# Designing an antibody against KmtR

A tryptophan on a helix, with leucines and a histidine nearby, was the landmark of this site on KmtR, an HTH-type transcriptional regulator from an unclassified Streptomyces. The binder was an antibody Fv.

Target sequence: MFALLADSTRLHLLWLLAQEEADVGTLSELCAASRTGVSQHLAKLRLAGLVDTRREGRHVVYRLTDGHLRRLVIEALSHADHRVTGAAAHD

Starting design: VH: EVQLVQSGAEVKKPGASVKVSCKASGFIYDSEPTHWVRQRPGQGLEWIGWIIMEDGKTMFDPKFQGKARITVDASISTAYLELSRLRSDDTAVYYCSRKNARYWGQGTLVTVSS VL: AVVMTQTPLSLPVTLGQPASISCKSSQSIEKPFGTIILNWFQQRPGQSPKRLIYLVSARDSGVPDRFSGSGSGTDFTLKISRVEAEDLGVYYCWQFFGGQGTFGQGTKLEIK

A model of the two together, with the target as the first chain:
Amino acid sequence: MFALLADSTRLHLLWLLAQEEADVGTLSELCAASRTGVSQHLAKLRLAGLVDTRREGRHVVYRLTDGHLRRLVIEALSHADHRVTGAAAHD
Amino acid sequence: EVQLVQSGAEVKKPGASVKVSCKASGFIYDSEPTHWVRQRPGQGLEWIGWIIMEDGKTMFDPKFQGKARITVDASISTAYLELSRLRSDDTAVYYCSRKNARYWGQGTLVTVSS
Amino acid sequence: AVVMTQTPLSLPVTLGQPASISCKSSQSIEKPFGTIILNWFQQRPGQSPKRLIYLVSARDSGVPDRFSGSGSGTDFTLKISRVEAEDLGVYYCWQFFGGQGTFGQGTKLEIK
Repeated sequence: MFALLADSTRLHLLWLLAQEEADVGTLSELCAASRTGVSQHLAKLRLAGLVDTRREGRHVVYRLTDGHLRRLVIEALSHADHRVTGAAAHD
Repeated sequence: EVQLVQSGAEVKKPGASVKVSCKASGFIYDSEPTHWVRQRPGQGLEWIGWIIMEDGKTMFDPKFQGKARITVDASISTAYLELSRLRSDDTAVYYCSRKNARYWGQGTLVTVSS
Repeated sequence: AVVMTQTPLSLPVTLGQPASISCKSSQSIEKPFGTIILNWFQQRPGQSPKRLIYLVSARDSGVPDRFSGSGSGTDFTLKISRVEAEDLGVYYCWQFFGGQGTFGQGTKLEIK
């Protein structure tokens, strides 16, 4: 788990997915990263059981696998931002 | 697909209380907020507050502090908004919403008249 | 608390022409990675609000691509490239920061 969280793009993706489920195209735009790079990171997260998918039309939508992971991601990343301590866990 | 179904319209007299329900179905995280939003006739949207289903924690816009109470029954995936000491200017449609306001209930009209 | 100032409050348009709506926050609402919870909603008469845009610029499923959101810092914009009759209604921005949500005042999009 920690090795997967050491990559800043993968952390950014987890943070975005904690806010909203999204497809590769949306995540690529939000991260300002290539679709290929984002897709490779998402594949690693999926293999680790941190994200799962569903089909929505012709798009594959990614989400965090459960609410405990969502809370962990929000708590871990919001702790570095003292302006939103506590409240960010519920964003 | 997430659906939010709210309780029906209410007619109340000034001074009474009202309790509006919002039942969620579909995939939801108990750790994300259920929001309540007010819209008075001909006016804009006003955020009231939220509740977290998992732990019952709430937060309110200061102008609703003490006026509104938000509760949950997690066993039936239902959130409640209770408004006390109703006045005629509490007449409004009350909405619940979830998933960062992606999903909205159909709204509940509360009419306060003498 | 964060105040969202939405302009204009009334926006008369000609069908087929572009429209642009502005929201300004009274302070920074940035989260880690520069993430901003800033959404745009459309509300038609007698209906619940419908989310169009989330996270400043991401379009919800089923929302036409003539709708686009943008912004940075405290300034945010919703654009409609070519207004259609079904776009008439009231538009709201909404932010969520520090556990508090705030709507803009709304912009009524109506035929000139």

All structures and outcomes here are a model's predictions, plausible but untested. Binder residues are marked HC (heavy chain) or LC (light chain) and numbered sequentially along each chain; unmarked residues belong to the target. Each candidate was compared with the parent sequence, the best design up to that point.

## 1. HC R102K/LC G98A

HC Arg102, in CDR-H3, formed salt bridges with Glu21 and Glu56 near the like-charged Arg54; LC Gly98 grazed Ala87 and Asp91. Predicted affinity held steady, and the parent stayed. The lysine lost both bridges and the alanine had no stable contact. HC Glu32 newly packed on Arg70, perhaps compensating.

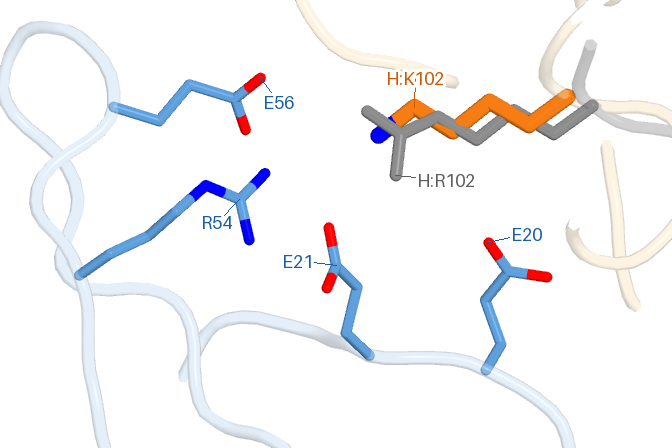
HC R102K near Glu20, Glu21, Arg54 and Glu56, with the old side chain gray, the new one orange and target residues blue. Only one of the repeated predictions is pictured each time, with dashes for its possible hydrogen bonds; the description keeps to bonds found in a majority of the models.

## 2. HC P33T

HC Pro33, in CDR-H1, only brushed His90. The mutation was predicted to destabilize the complex and was dropped. Threonine made no lasting contact, and HC Ser31 lost its hydrogen bonds to Gly67 and Arg70, suggesting that the rigid proline had held the loop in shape.

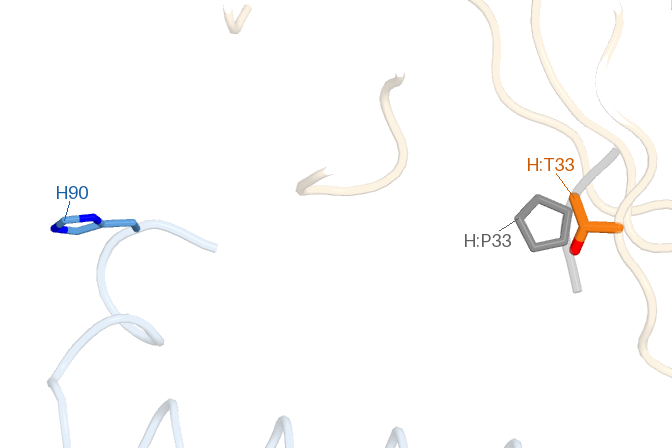
HC P33T beside His90.

## 3. HC K57R/LC K31G

HC Lys57 skimmed His90, while LC Lys31 packed on Trp15 and paired with Asp91. This candidate came out ahead in the prediction and became the parent. The arginine had no steady partner, the glycine grazed Asp81, and LC Pro32 gained packing on Leu77. Glycine may have let CDR-L1 settle, though neither mutation was tested alone.

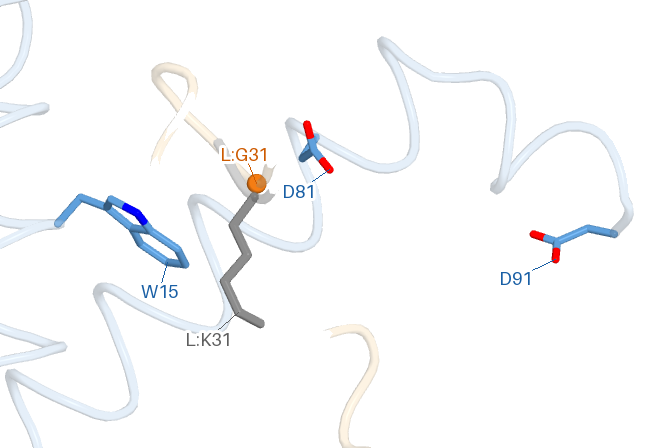
LC K31G with Trp15, Asp81 and Asp91.

## 4. HC Y29R/R102I

HC Tyr29 hydrogen-bonded to the Leu64 backbone and lay against Asp66, Gly67 and Arg70; HC Arg102 bridged to Glu21 and Glu56. Predicted affinity decreased sharply, so the parent stood. The new arginine kept the backbone bond but lost the packing and approached Arg63, while the isoleucine formed no salt bridges. Charge repulsion probably added to those losses.

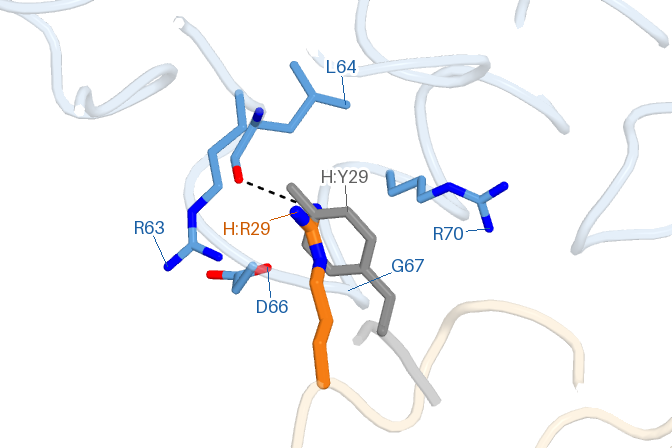
HC Y29R among Arg63, Leu64, Asp66, Gly67 and Arg70.

## 5. HC S31N

HC Ser31 hydrogen-bonded to the Gly67 backbone and, through its own backbone, to Arg70. Predicted affinity increased, and the mutation was carried forward. Asparagine preserved both bonds and also packed on Gly67. A slightly larger polar group seemed to suit the space beside that glycine.

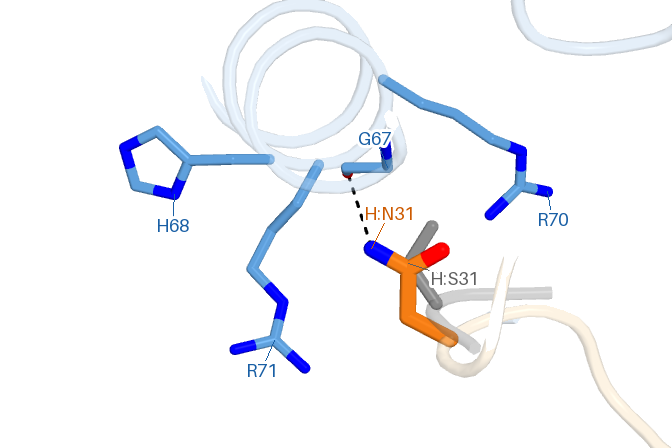
HC S31N near Gly67, His68, Arg70 and Arg71.

## 6. HC I28L

HC Ile28, in CDR-H1, rested on Arg63. The prediction showed little change, and the parent was retained. Leucine lost the contact, which had apparently contributed little.

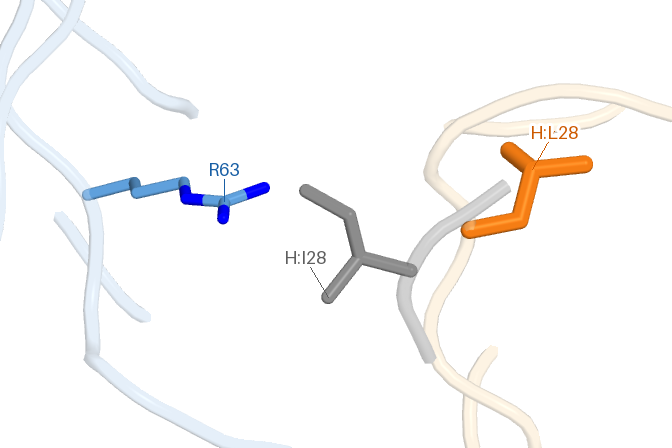
HC I28L beside Arg63.

## 7. HC K99Q/LC G101S

HC Lys99 packed on Glu21 and formed a salt bridge with it; LC Gly101 had no stable target contact. The pair was predicted to stabilize the complex and entered the parent. Glutamine merely brushed Glu20, and serine found no partner. These contacts did not explain the gain.

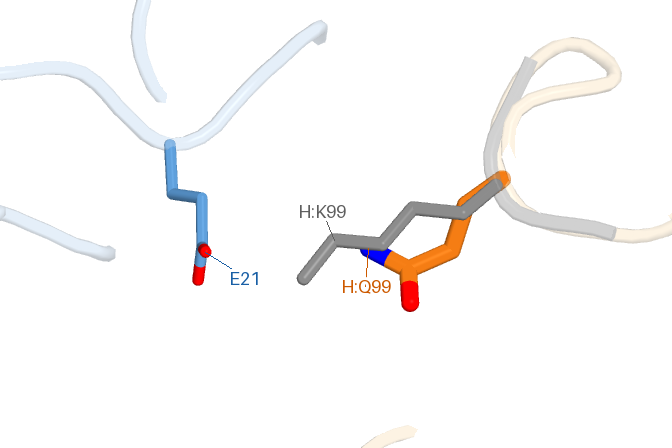
HC K99Q beside Glu21.

## 8. HC I28T/LC G98R

HC Ile28 packed on Arg63, and LC Gly98, in CDR-L3, grazed His90. The candidate ran level with the parent in the prediction and was set aside. Threonine maintained the packing, and arginine only skimmed Thr85 and Ala88, probably too peripheral to matter. An added HC Asn31 hydrogen bond to Arg70 brought no evident benefit.

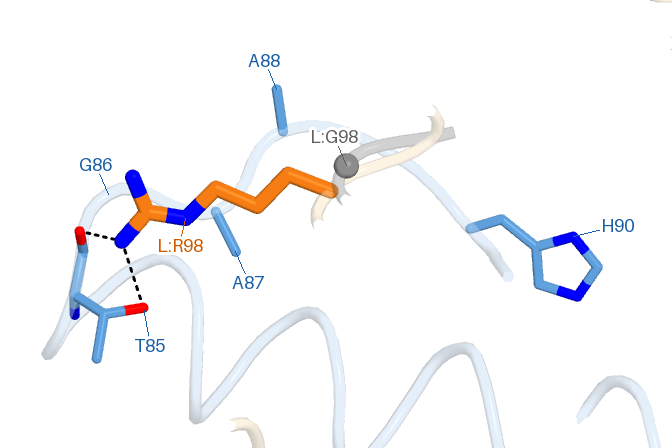
LC G98R near Thr85, Gly86, Ala87, Ala88 and His90.

## 9. HC P33V/R102E/LC F33V/G98L

LC Phe33, in CDR-L1, nestled against Leu11, His12, Trp15 and Leu77. HC Arg102 paired with Glu21, while HC Pro33 and LC Gly98 made only glancing contacts. The candidate fell far behind in the prediction and was discarded. No reliable binding arrangement emerged. Shrinking the hydrophobic side chain, placing glutamate near Glu21 and removing the proline were all plausible causes.

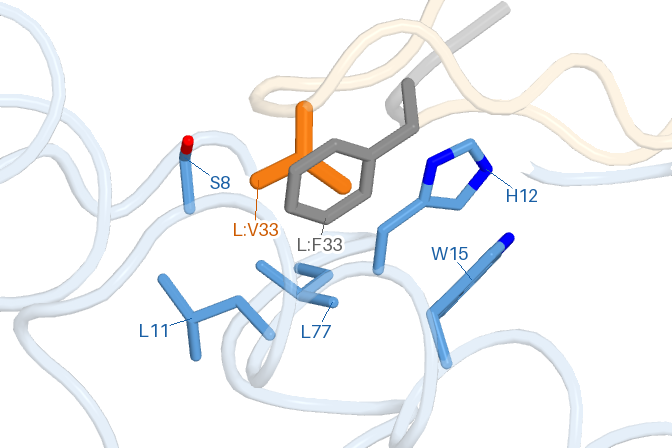
LC F33V with Ser8, Leu11, His12, Trp15 and Leu77.

## 10. LC F33I/G99L

LC Phe33 occupied that same largely hydrophobic patch, and LC Gly99 lightly touched His90 and Asp91. Predicted affinity decreased greatly, leaving the parent in place. The binder shifted: isoleucine lost Leu11, the new leucine had no steady contact, and LC Pro32 lost its backbone bond to Trp15. A branched side chain may have filled the patch less well than a flat ring, although the glycine mutation could also have contributed.

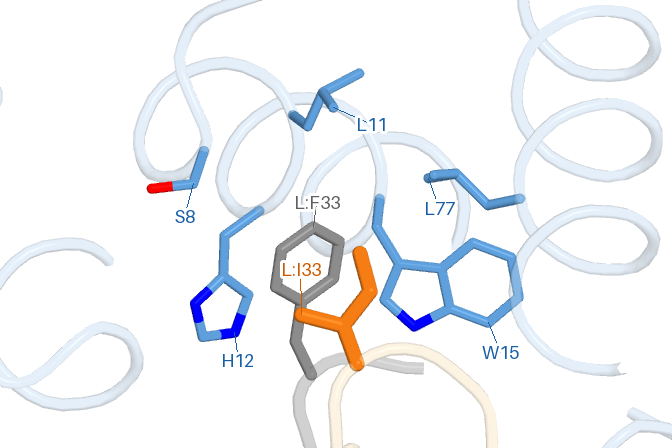
LC F33I with Ser8, Leu11, His12, Trp15 and Leu77.

## 11. LC F33Y/Y54E

LC Phe33 lay against Trp15 and its neighbors; the framework residue LC Tyr54 packed on Glu20. These mutations were predicted to destabilize the complex severely and were rejected. The model could not place the binder with confidence. The added hydroxyl may have been unwelcome among leucines, and the glutamate may have repelled Glu20.

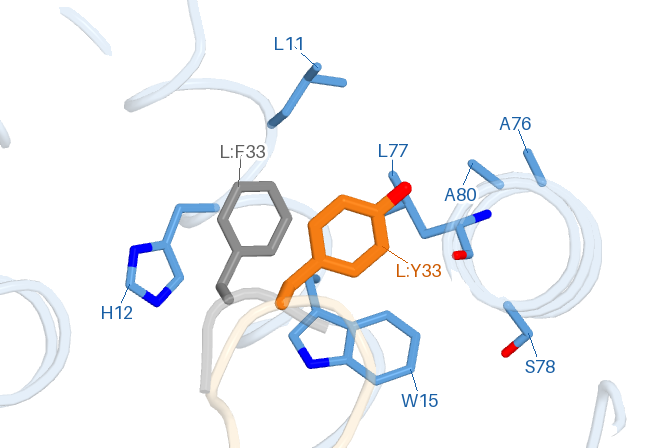
LC F33Y, overlaid on the earlier design's pose, with Leu11, His12, Trp15, Ala76, Leu77, Ser78 and Ala80.

## 12. HC Q99H/LC F33S/T35H/I37N

LC Phe33 and LC Thr35 both packed on Trp15, the threonine also hydrogen-bonding to it. HC Gln99 grazed Glu20, and LC Ile37 grazed Gln19. The parent remained far ahead in the prediction. The candidate had no dependable pose, plausibly because the fit around Trp15 was disrupted, but the mutations' effects could not be separated.

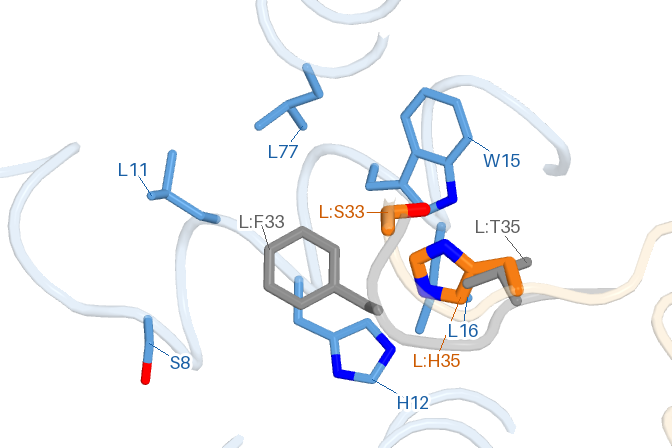
LC F33S/T35H, overlaid on the earlier design's pose, with Ser8, Leu11, His12, Trp15, Leu16 and Leu77.

## 13. HC I28F/A101L/LC S57T/S61F

HC Ile28 packed on Arg63, and HC Ala101 had no stable contact. In CDR-L2, LC Ser57 brushed Leu30 and LC Ser61 hydrogen-bonded to Glu56. Predicted affinity increased, making this the new parent. HC Phe28 covered Arg63 and Thr65, while LC Phe61 packed on Asp23, Glu56, His59 and Val61; the other mutations added no contacts. Broader aromatic packing was a likely reason, though no mutation was isolated.

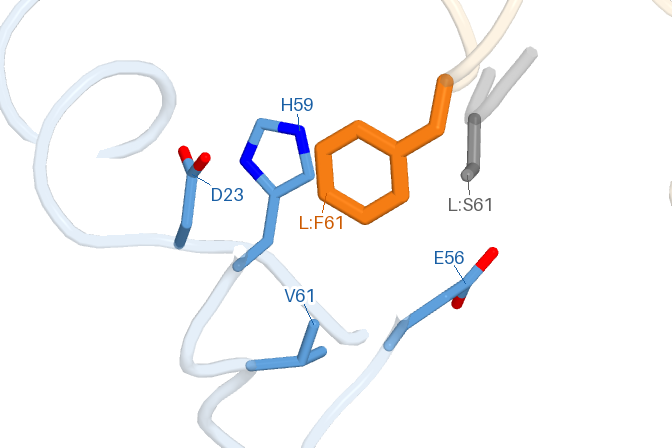
LC S61F with Asp23, Glu56, His59 and Val61.

## 14. HC R57Q

HC Arg57, in CDR-H2, made only slight contact with Asp91. Predicted affinity was essentially unchanged, as the parent therefore remained. Glutamine had no steady partner, suggesting that positive charge mattered little here.

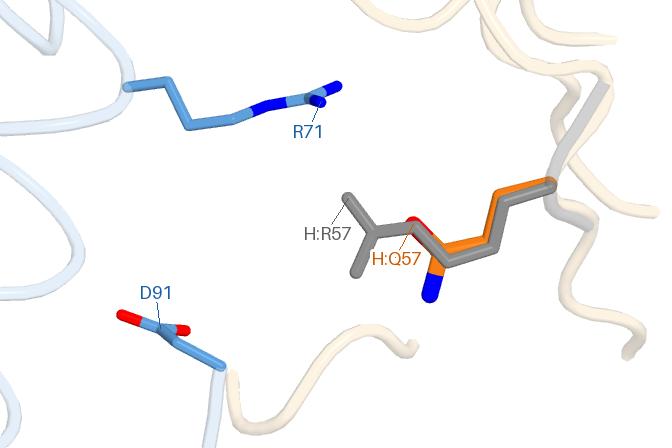
HC R57Q near Arg71 and Asp91.

## 15. LC Y54F/A58I

LC Tyr54 packed on Glu20, and LC Ala58 skimmed Thr26. The prediction was about even, so neither mutation was kept. Phenylalanine still met Glu20, implying that the hydroxyl was dispensable. Isoleucine packed on Thr26, Glu29 and Leu30, and LC Thr57 hydrogen-bonded to Glu29, yet the extra contacts yielded no clear gain.

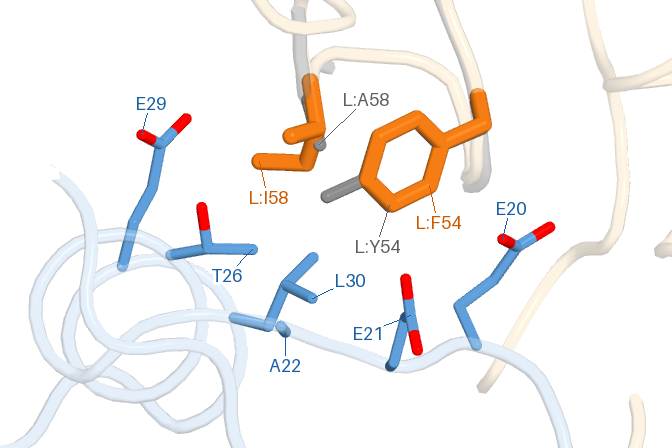
LC Y54F/A58I with Glu20, Glu21, Ala22, Thr26, Glu29 and Leu30.

## 16. LC G31L/P32L

LC Gly31 grazed Asp81; LC Pro32 packed on Trp15 and Asp81, its backbone hydrogen-bonding to Trp15. The candidate neither led nor trailed in the prediction, and the parent stayed. Both leucines packed on Trp15, and the backbone bond survived. LC Leu32 reached Leu77 as LC Phe33 lost it, perhaps an even trade.

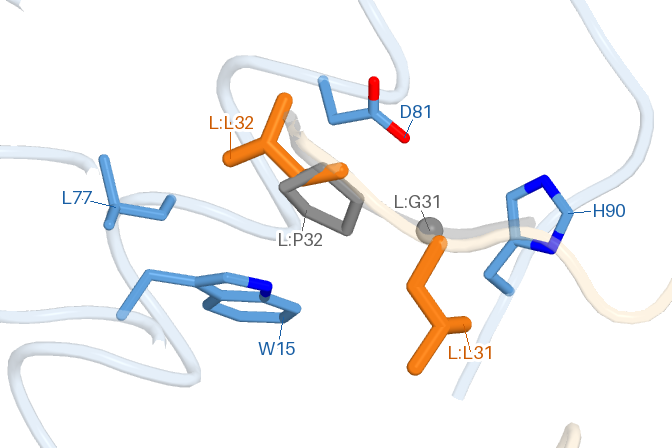
LC G31L/P32L with Trp15, Leu77, Asp81 and His90.

## 17. HC F28H/Y29V

HC Phe28 packed on Arg63 and Thr65, while HC Tyr29 bonded to the Leu64 backbone and packed on Asp66, Gly67 and Arg70. Predicted affinity barely moved, and the pair was not adopted. Valine retained only Asp66 and Gly67, and HC Arg102 lost its Glu21 bridge. Histidine kept Arg63 and hydrogen-bonded to the Leu64 and Thr65 backbones, possibly offsetting those losses.

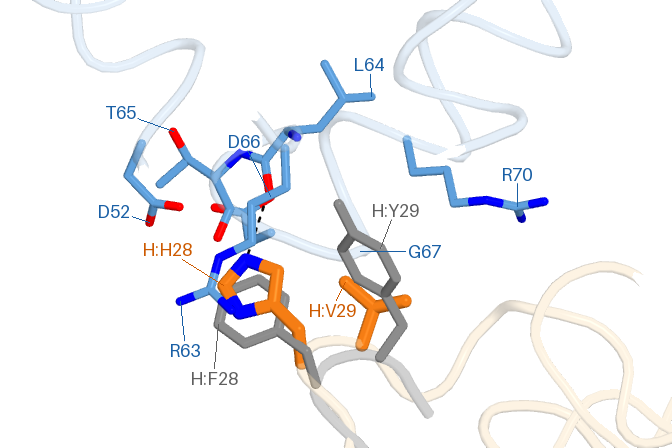
HC F28H/Y29V with Asp52, Arg63, Leu64, Thr65, Asp66, Gly67 and Arg70.

## The final design and what the target favored

Candidate 13 was the best overall, far ahead of the start in the prediction and with a confidently modelled interface. It carried HC I28F/S31N/K57R/K99Q/A101L and LC K31G/S57T/S61F/G101S.

Final design: VH: EVQLVQSGAEVKKPGASVKVSCKASGFFYDNEPTHWVRQRPGQGLEWIGWIIMEDGRTMFDPKFQGKARITVDASISTAYLELSRLRSDDTAVYYCSRQNLRYWGQGTLVTVSS VL: AVVMTQTPLSLPVTLGQPASISCKSSQSIEGPFGTIILNWFQQRPGQSPKRLIYLVTARDFGVPDRFSGSGSGTDFTLKISRVEAEDLGVYYCWQFFGGQSTFGQGTKLEIK

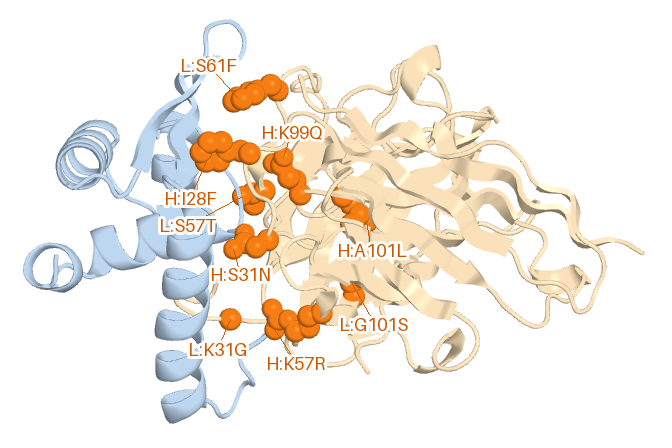
The final complex, with the target pale blue, the binder pale orange and side chains differing from the start as orange spheres.

The predictions favored LC Phe33 against Leu11, His12, Trp15 and Leu77, flanked by hydrogen bonds to Trp15 from the LC 32 backbone and LC Thr35. Every candidate replacing that phenylalanine fell far behind, although each carried other mutations.

Along Arg63 to Arg70, they favored asparagine at HC 31, proline at HC 33 and uncharged packing residues at HC 28 and 29. Near the acidic Glu20, Glu21 and Glu56, they favored arginine or lysine at HC 102 and aromatic rings at LC 54 and probably LC 61.

The changes to avoid were removing LC Phe33 or HC Pro33 and, by inference, placing positive charge beside Arg63 or negative charge beside Glu20 and Glu21. Salt bridges alone were a poor guide, since those of LC Lys31 and HC Lys99 disappeared in candidates whose predicted affinity increased.